Tuning a minibinder against CutA

The target is the divalent-cation tolerance protein CutA from Thermus thermophilus.

Target sequence: MEEVVLITVPSEEVARTIAKALVEERLAACVNIVPGLTSIYRWQGEVVEDQELLLLVKTTTHAFPKLKERVKALHPYTVPEIVALPIAEGNREYLDWLRENTG

Starting binder sequence: GREERLLREQIAGLTERLEALPPDDPAREPVISEIRQLLRALQGVPPENAEEKAERRALYAAVSRAFAQ

The predicted pose of the binder on its target:
């Protein structure tokens, strides 16, 4: 099954490091790096605001366990946000390309 | 503050040590483990201002690059 994985990163440099590793190692077919993310969250009893980036990672259910471990190994956060969403529908030719380039 | 800065400086020093090690050197693992412990401690100390946020962002980039080697 094809998936989009959402990963939040603290900077463009971290985003590029992770994105390149995932594609080079065929853990993802493609990664979009989306700048301009404002994150508002609770941190040790306080509401804080940070500027981050979002990775849209195109991959498969089969690749996800190894993808997760690789991101954890590269990500500077102790508990990085790594959330997988199944692709319910899509352009079949694109999804075929995605599977061919993952794994 | 002072605690946040000292943690960042310790991580930076270990990151430089990690970068100096060959990629397959078994000495990398204890250095990585120590960096991880300090990152956990750093995440327990909120940055107080924009300068500390920017310094932390730069540190994270260096750490991620060193881990990727």
């Amino acid at each position: 099954m094809e998936e989009v994985v959402l990963i939040t990163v603290p900077s463009e440099e971290v985003a590029r490091t992770i994105a390149k590793a995932l594609v080079e190692e065929r853990l993802a077919a493609c990664v979009n790096i989306v700048p301009g993310l404002t994150s508002i969250y609770r941190w040790q009893g306080e509401v804080v605001e940070d500027q981050e980036l979002l990775l849209l990672v195109k991959t498969t259910t089969h690749a996800f366990p190894k993808l997760k471990e690789r991101v954890k190994a590269l990500h500077p956060y102790t508990v990085p946000e790594i959330v997988a969403l199944p692709i319910a529908e899509g352009n079949r030719e694109y999804l075929d390309w995605l599977r061919e380039n993952t794994g | 503050g002072r605690e946040e800065r000292l943690l960042r400086e310790q991580i930076a020093g270990l990151t430089e040590r990690l970068e100096a090690l060959p990629p397959d050197d078994p000495a990398r693992e204890p250095v990585i483990s120590e960096i991880r412990q300090l990152l956990r401690a750093l995440q327990g100390v909120p940055p107080e201002n924009a300068e500390e946020k920017a310094e932390r962002r730069a540190l994270y980039a260096a750490v991620s690059r060193a881990f990727a080697q």

Every structure here was predicted, and every change in binding was computed from those structures rather than measured.

The first trial, E51G in the binder's third helix, was computed to be slightly unfavorable. Neither residue kept a steady contact with CutA. Elsewhere, binder R57 gained packing against target Q51, while binder Q43 lost its packing against target W43. Glycine tends to destabilize helices, which may explain the small cost. The starting design remained the parent sequence, the best so far and the basis for the next trial.

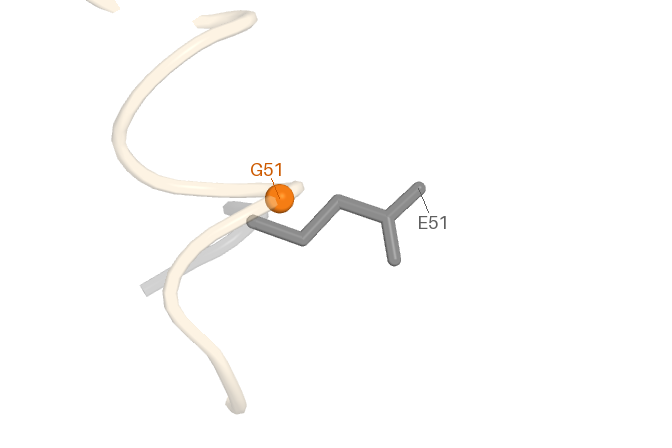
E51G, with the old side chain in gray and the new in orange; target residues, blue in close-ups, are too distant to appear here. Each close-up shows one of several predicted models, with close polar atoms joined by dashes; the text goes by what most predictions agree on, which may be fewer bonds.

Trial 2 paired K53Y with Y60E, both in helix 3, and predicted affinity fell sharply. Binder K53 had hydrogen-bonded to the backbone of target E49, and binder Y60 had rested against target P10, P76 and Y77. The mutant could not be placed with confidence. A charged glutamate seems a poor match for that patch of rings, though either mutation could be responsible.

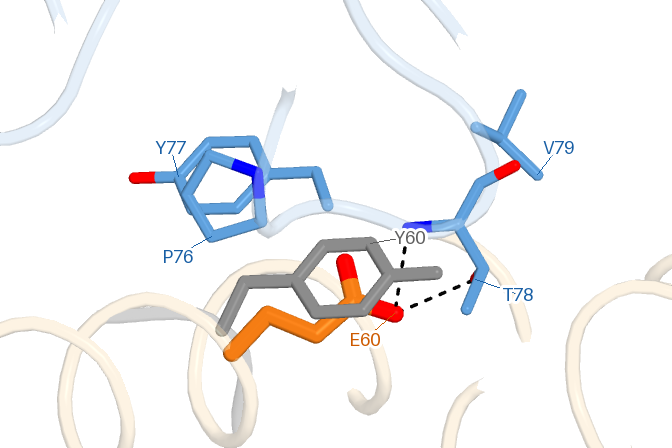
Y60E near target P76, Y77, T78 and V79, with the parent overlaid on the new pose.

In trial 3, R36V, L39W and K53H were together predicted to weaken binding greatly. From helix 2, binder R36 had hydrogen-bonded to the backbone of target K72, A73 and H75, while binder L39 lay against target P76. Valine's side chain cannot make such bonds, tryptophan may crowd the proline, and histidine may fall short of target E49. No reliable complex emerged to test these ideas.

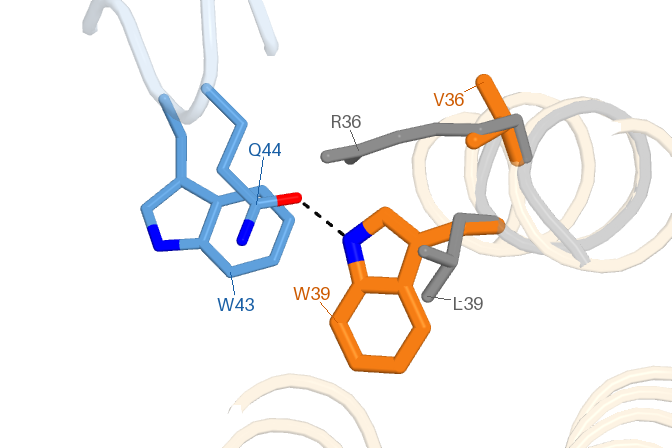
R36V and L39W with target W43 and Q44, the parent overlaid on the new pose.

Trial 4 tried Y60W alone, which underperformed badly in silico and left the binding mode uncertain. Tryptophan is aromatic like tyrosine, but is larger and lacks the hydroxyl. The site formed by target P10, P76 and Y77 therefore seems to need more than just an aromatic ring, perhaps tyrosine's particular shape.

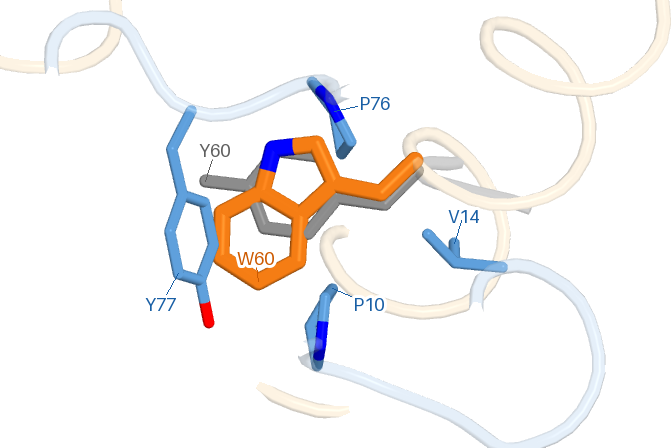
Y60W among target P10, V14, P76 and Y77.

With R57K in helix 3, the fifth trial, predicted affinity rose. Both arginine and lysine hydrogen-bonded to the backbone of target Q51, so the contacts do not explain the gain. The slimmer tip of lysine may fit more easily while keeping the positive charge. R57K joined the parent sequence.

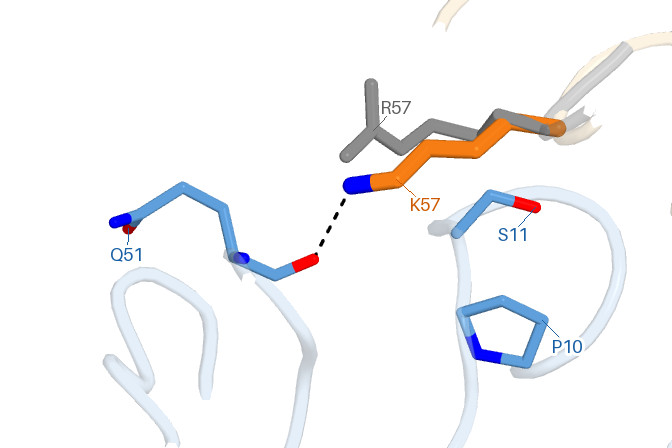
R57K beside target P10, S11 and Q51.

Trial 6 combined E19K, P47A and the reversal K57R, making the binder far less likely to bind, by the model. Binder E19 in helix 1 and P47 in a loop had no steady target contacts, yet the mutant had no dependable placement. Arginine at 57 had reached target Q51 in the starting design, so the reversal alone seems insufficient. Altered charge or a looser loop may have contributed.

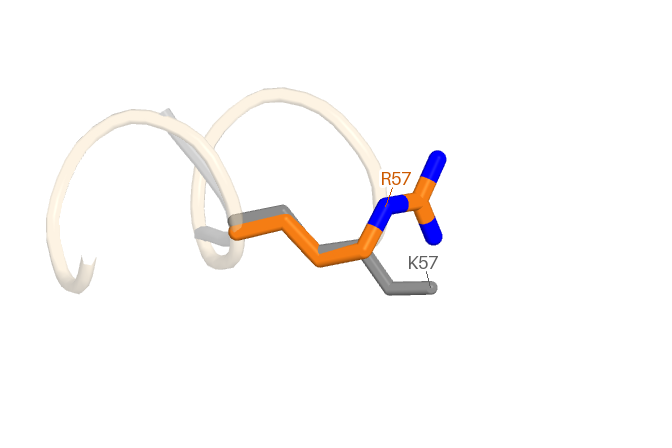
K57R, with the parent overlaid on the new pose and no target residue near enough to draw.

P46R and A61G, in trial 7, were predicted to strengthen binding greatly. In the binder's loop, P46 had only grazed target W43, whereas arginine formed a salt bridge with target E46. In helix 3, A61 had leaned on target E13, and glycine just brushed target S11, E13 and V14. Binder Q43 also gained a hydrogen bond to the backbone of target T78, and binder S64 gained packing against target T17. The charge pair may have anchored the loop, and glycine may have let the helix settle closer, but neither was tested alone. Both were carried forward.

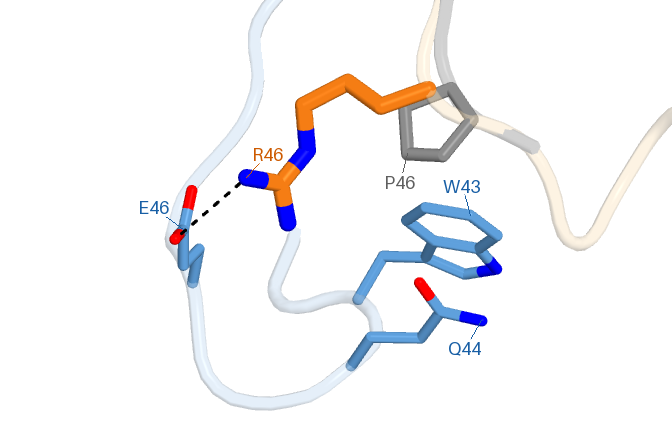
P46R with target W43, Q44 and E46.

Trial 8, L39R with G61H, was computed to be strongly unfavorable, and the model found no convincing way to seat the binder. Arginine brought charge to what had been a nonpolar contact with target P76. Histidine added bulk where glycine had skimmed target S11, E13 and V14. Either could have disrupted the fit.

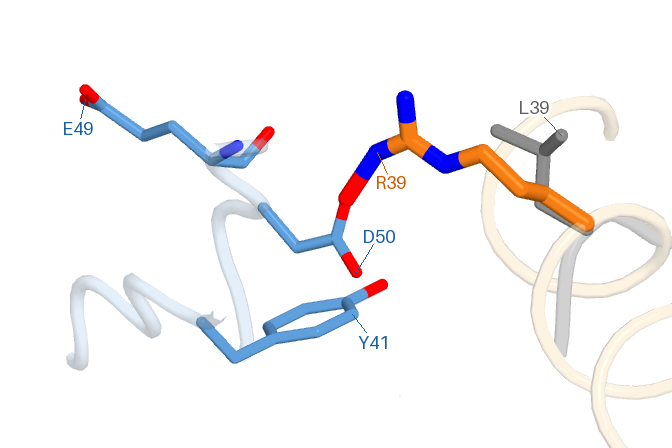
L39R with target Y41, E49 and D50, the parent overlaid on the new pose.

Trial 9 introduced Q43D, R46P and E55I, and predicted affinity fell. Binder Q43 had hydrogen-bonded to the backbone of target P76 and T78 and to the T78 side chain, while lying against target Y77. The shorter aspartate kept only the side-chain bond. Restoring proline at binder position 46 traded the salt bridge with target E46 for packing against target W43, and binder position 55 made no steady contact either way. The lost polar contacts are the likeliest cause.

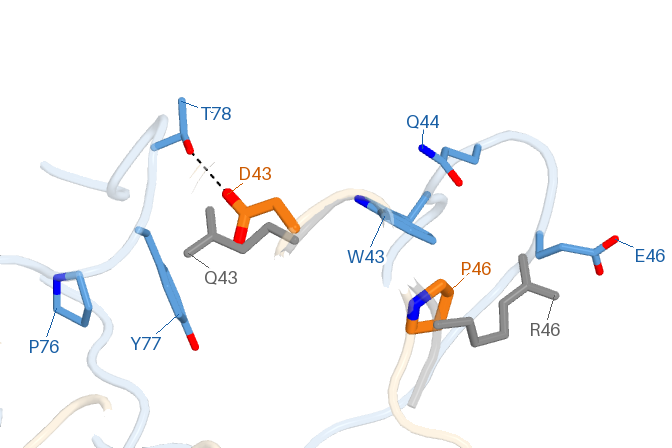
Q43D and R46P with target W43, E46, P76, Y77 and T78.

The tenth trial, R36W, S64I and F67L, underperformed by a wide margin in silico and gave no trustworthy structure of the complex. In the parent's third helix, S64 had nestled against target V14 and T17 and hydrogen-bonded to the backbone of target L74, a residue that binder F67 also covered. Isoleucine has no hydroxyl, leucine offers less surface than phenylalanine, and tryptophan is unlikely to reproduce the hydrogen bonds of binder R36. Their effects could not be separated.

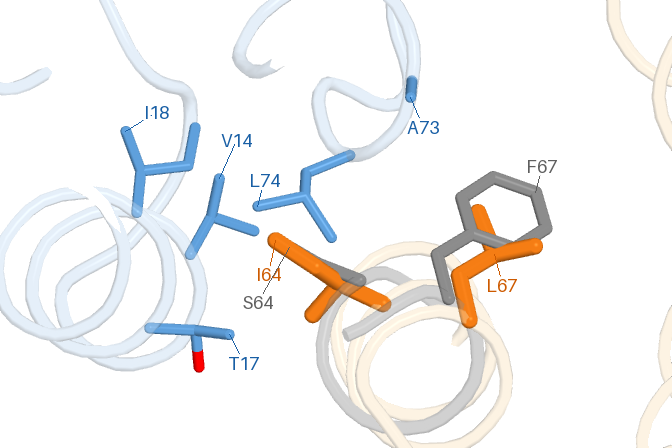
S64I and F67L with target V14, T17, I18, A73 and L74.

R65T and F67M, both in helix 3, were predicted to weaken binding in trial 11. The salt bridge from binder R65 to target E13 became a hydrogen bond from threonine. Methionine made only glancing contact with target R70, A73 and L74, where phenylalanine had sat against L74. Farther away, binder R36 lost its bonds to the backbone of target K72 and A73 but gained one to that of Y77. Binder Y60 lost its packing with target Y77, and the backbone of binder Q43 gained a bond to target W43. Weaker anchoring at this end of the helix may have let the interface shift.

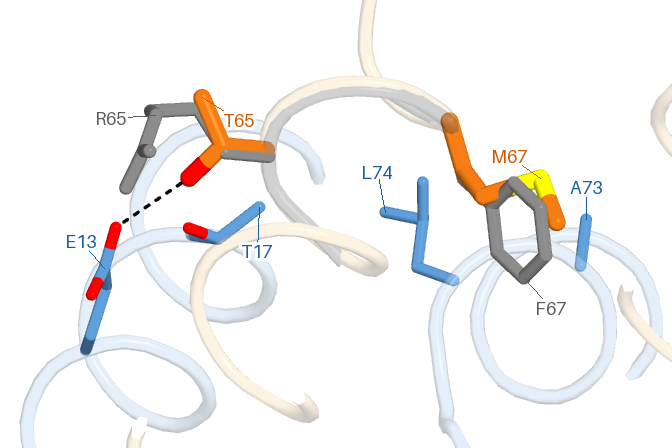
R65T and F67M with target E13, T17, A73 and L74.

Trial 12 brought E34Q, R40A and S64T, and slightly outperformed the parent sequence in silico. In binder helix 2, position 34 still had no steady contact, and position 40 touched target T78 only lightly before and after. Threonine at 64 kept serine's contacts with target V14, T17 and the L74 backbone, and added packing against L74. Its extra methyl group is a plausible source of the gain, though it was not isolated. All three mutations were kept.

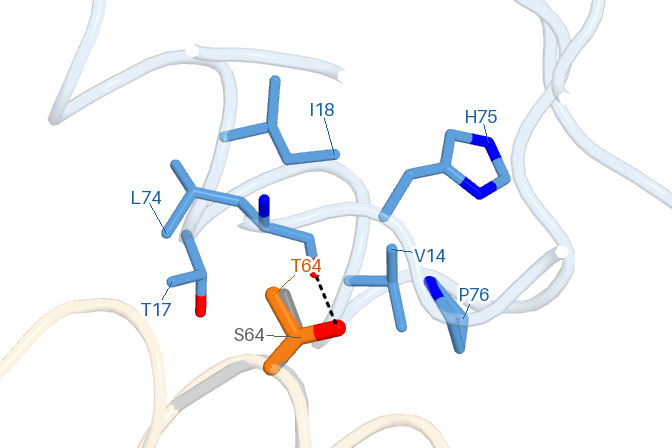
S64T among target V14, T17, I18, L74, H75 and P76.

With I32K, K53F and K57R in trial 13, predicted affinity dropped steeply, and the binder's position became uncertain. Binder I32 in helix 2 had made no steady target contact, and binder K53 had only brushed target E49 and D50. Binder K57 had lain against target P10 while bonding to the backbone of target Q51. Arginine had been tolerated there earlier, so the other mutations probably contributed, perhaps by disturbing the binder's own fold.

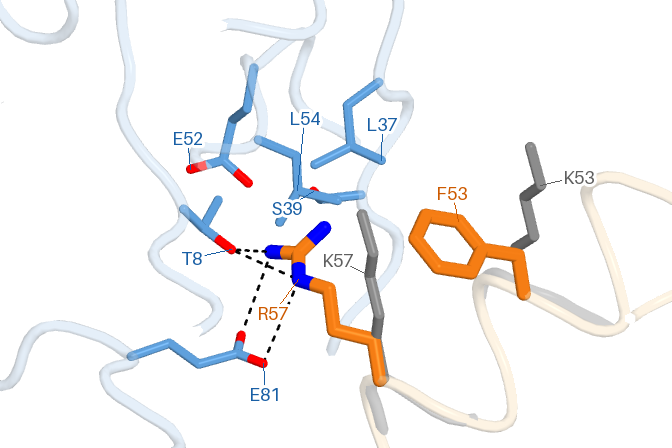
K53F and K57R with target T8, L37, S39, E52, L54 and E81, the parent overlaid on the new pose.

Trial 14, R36Y, Y60E and T64L, was computed to be highly unfavorable, with no credible docked arrangement. It removed the arginine that bonded to the backbone of target K72, A73 and H75, the ring that met target P10, P76 and Y77, and the hydroxyl-bearing residue that bonded to target L74. Any of these losses might have been enough.

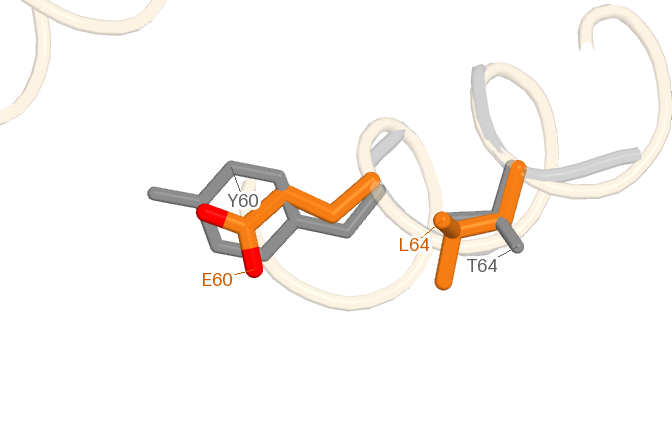
Y60E and T64L, with the parent overlaid on the new pose and no target residue near enough to draw.

E4D, R17Q and A40E left predicted affinity essentially unchanged in trial 15. Binder positions 4 and 17, in helix 1, had no steady contact with CutA. The new glutamate settled against target T78, while the backbone of binder G44 lost a hydrogen bond to target Q44 and binder R46 lost its packing against target E46. These changes may have offset one another, and the parent sequence was retained.

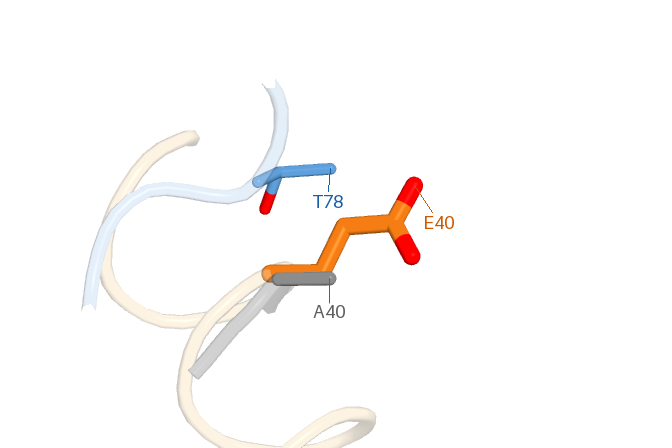
A40E beside target T78.

In trial 16, Q43L and G61K made the design much less likely to bind, by the model, which could no longer position it reliably. Binder Q43 had hydrogen-bonded to target W43 through its own backbone, and also to target P76 and T78. Leucine lacks glutamine's polar amide, and lysine may not fit where glycine had passed close to target E13 and V14. Neither mutation was tried alone.

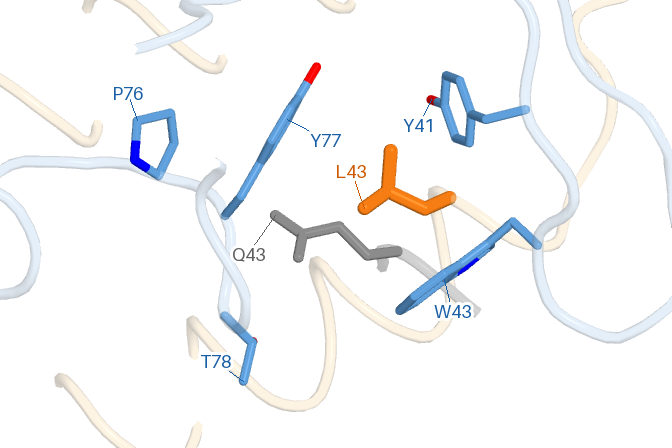
Q43L with target Y41, W43, P76, Y77 and T78.

The best design overall came from trial 12 and carried E34Q, R40A, P46R, R57K, A61G and S64T. It far outperformed the starting design in silico, with a confidently predicted interface.

Final binder sequence: GREERLLREQIAGLTERLEALPPDDPAREPVISQIRQLLAALQGVRPENAEEKAERKALYGAVTRAFAQ

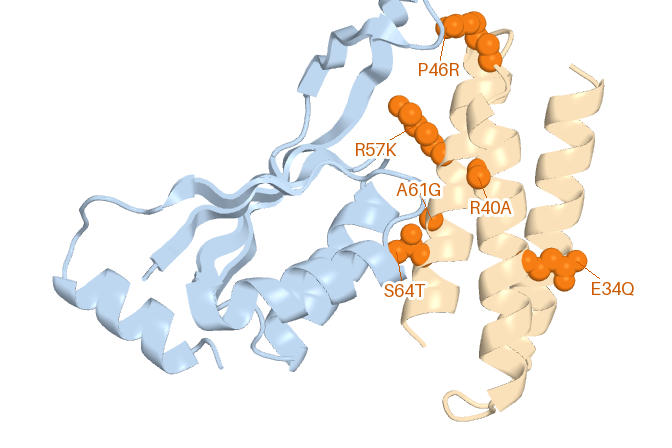
The final complex, with CutA in pale blue, the binder in pale orange and side chains that differ from the start as orange spheres.

Against this face of CutA, the predictions favor hydrogen bonds to exposed target backbone, combined with snug nonpolar packing. The binder's hydrogen bonds come chiefly from arginine at 36 (to target K72, A73 and H75), glutamine at 43 (to target W43, P76 and T78), lysine at 57 (to target Q51) and a small hydroxyl-bearing residue at 64 (to target L74). For packing, they favor leucine at 39 against target P76, tyrosine at 60 against target P10, P76 and Y77, and phenylalanine at 67 against target L74. Binder arginines at 46 and 65 pair with target E46 and E13, and binder position 61 appears best kept tiny.

The predictions argue against bulk at binder position 61, charge at 39 or 60, tryptophan at 60, and nonpolar or aromatic replacements at 36, 43 and 64, while position 40 seems tolerant. Among these preferences, only lysine over arginine at 57 and tyrosine over tryptophan at 60 rest on single mutations; the rest are inferred from combined mutations and modelled contacts.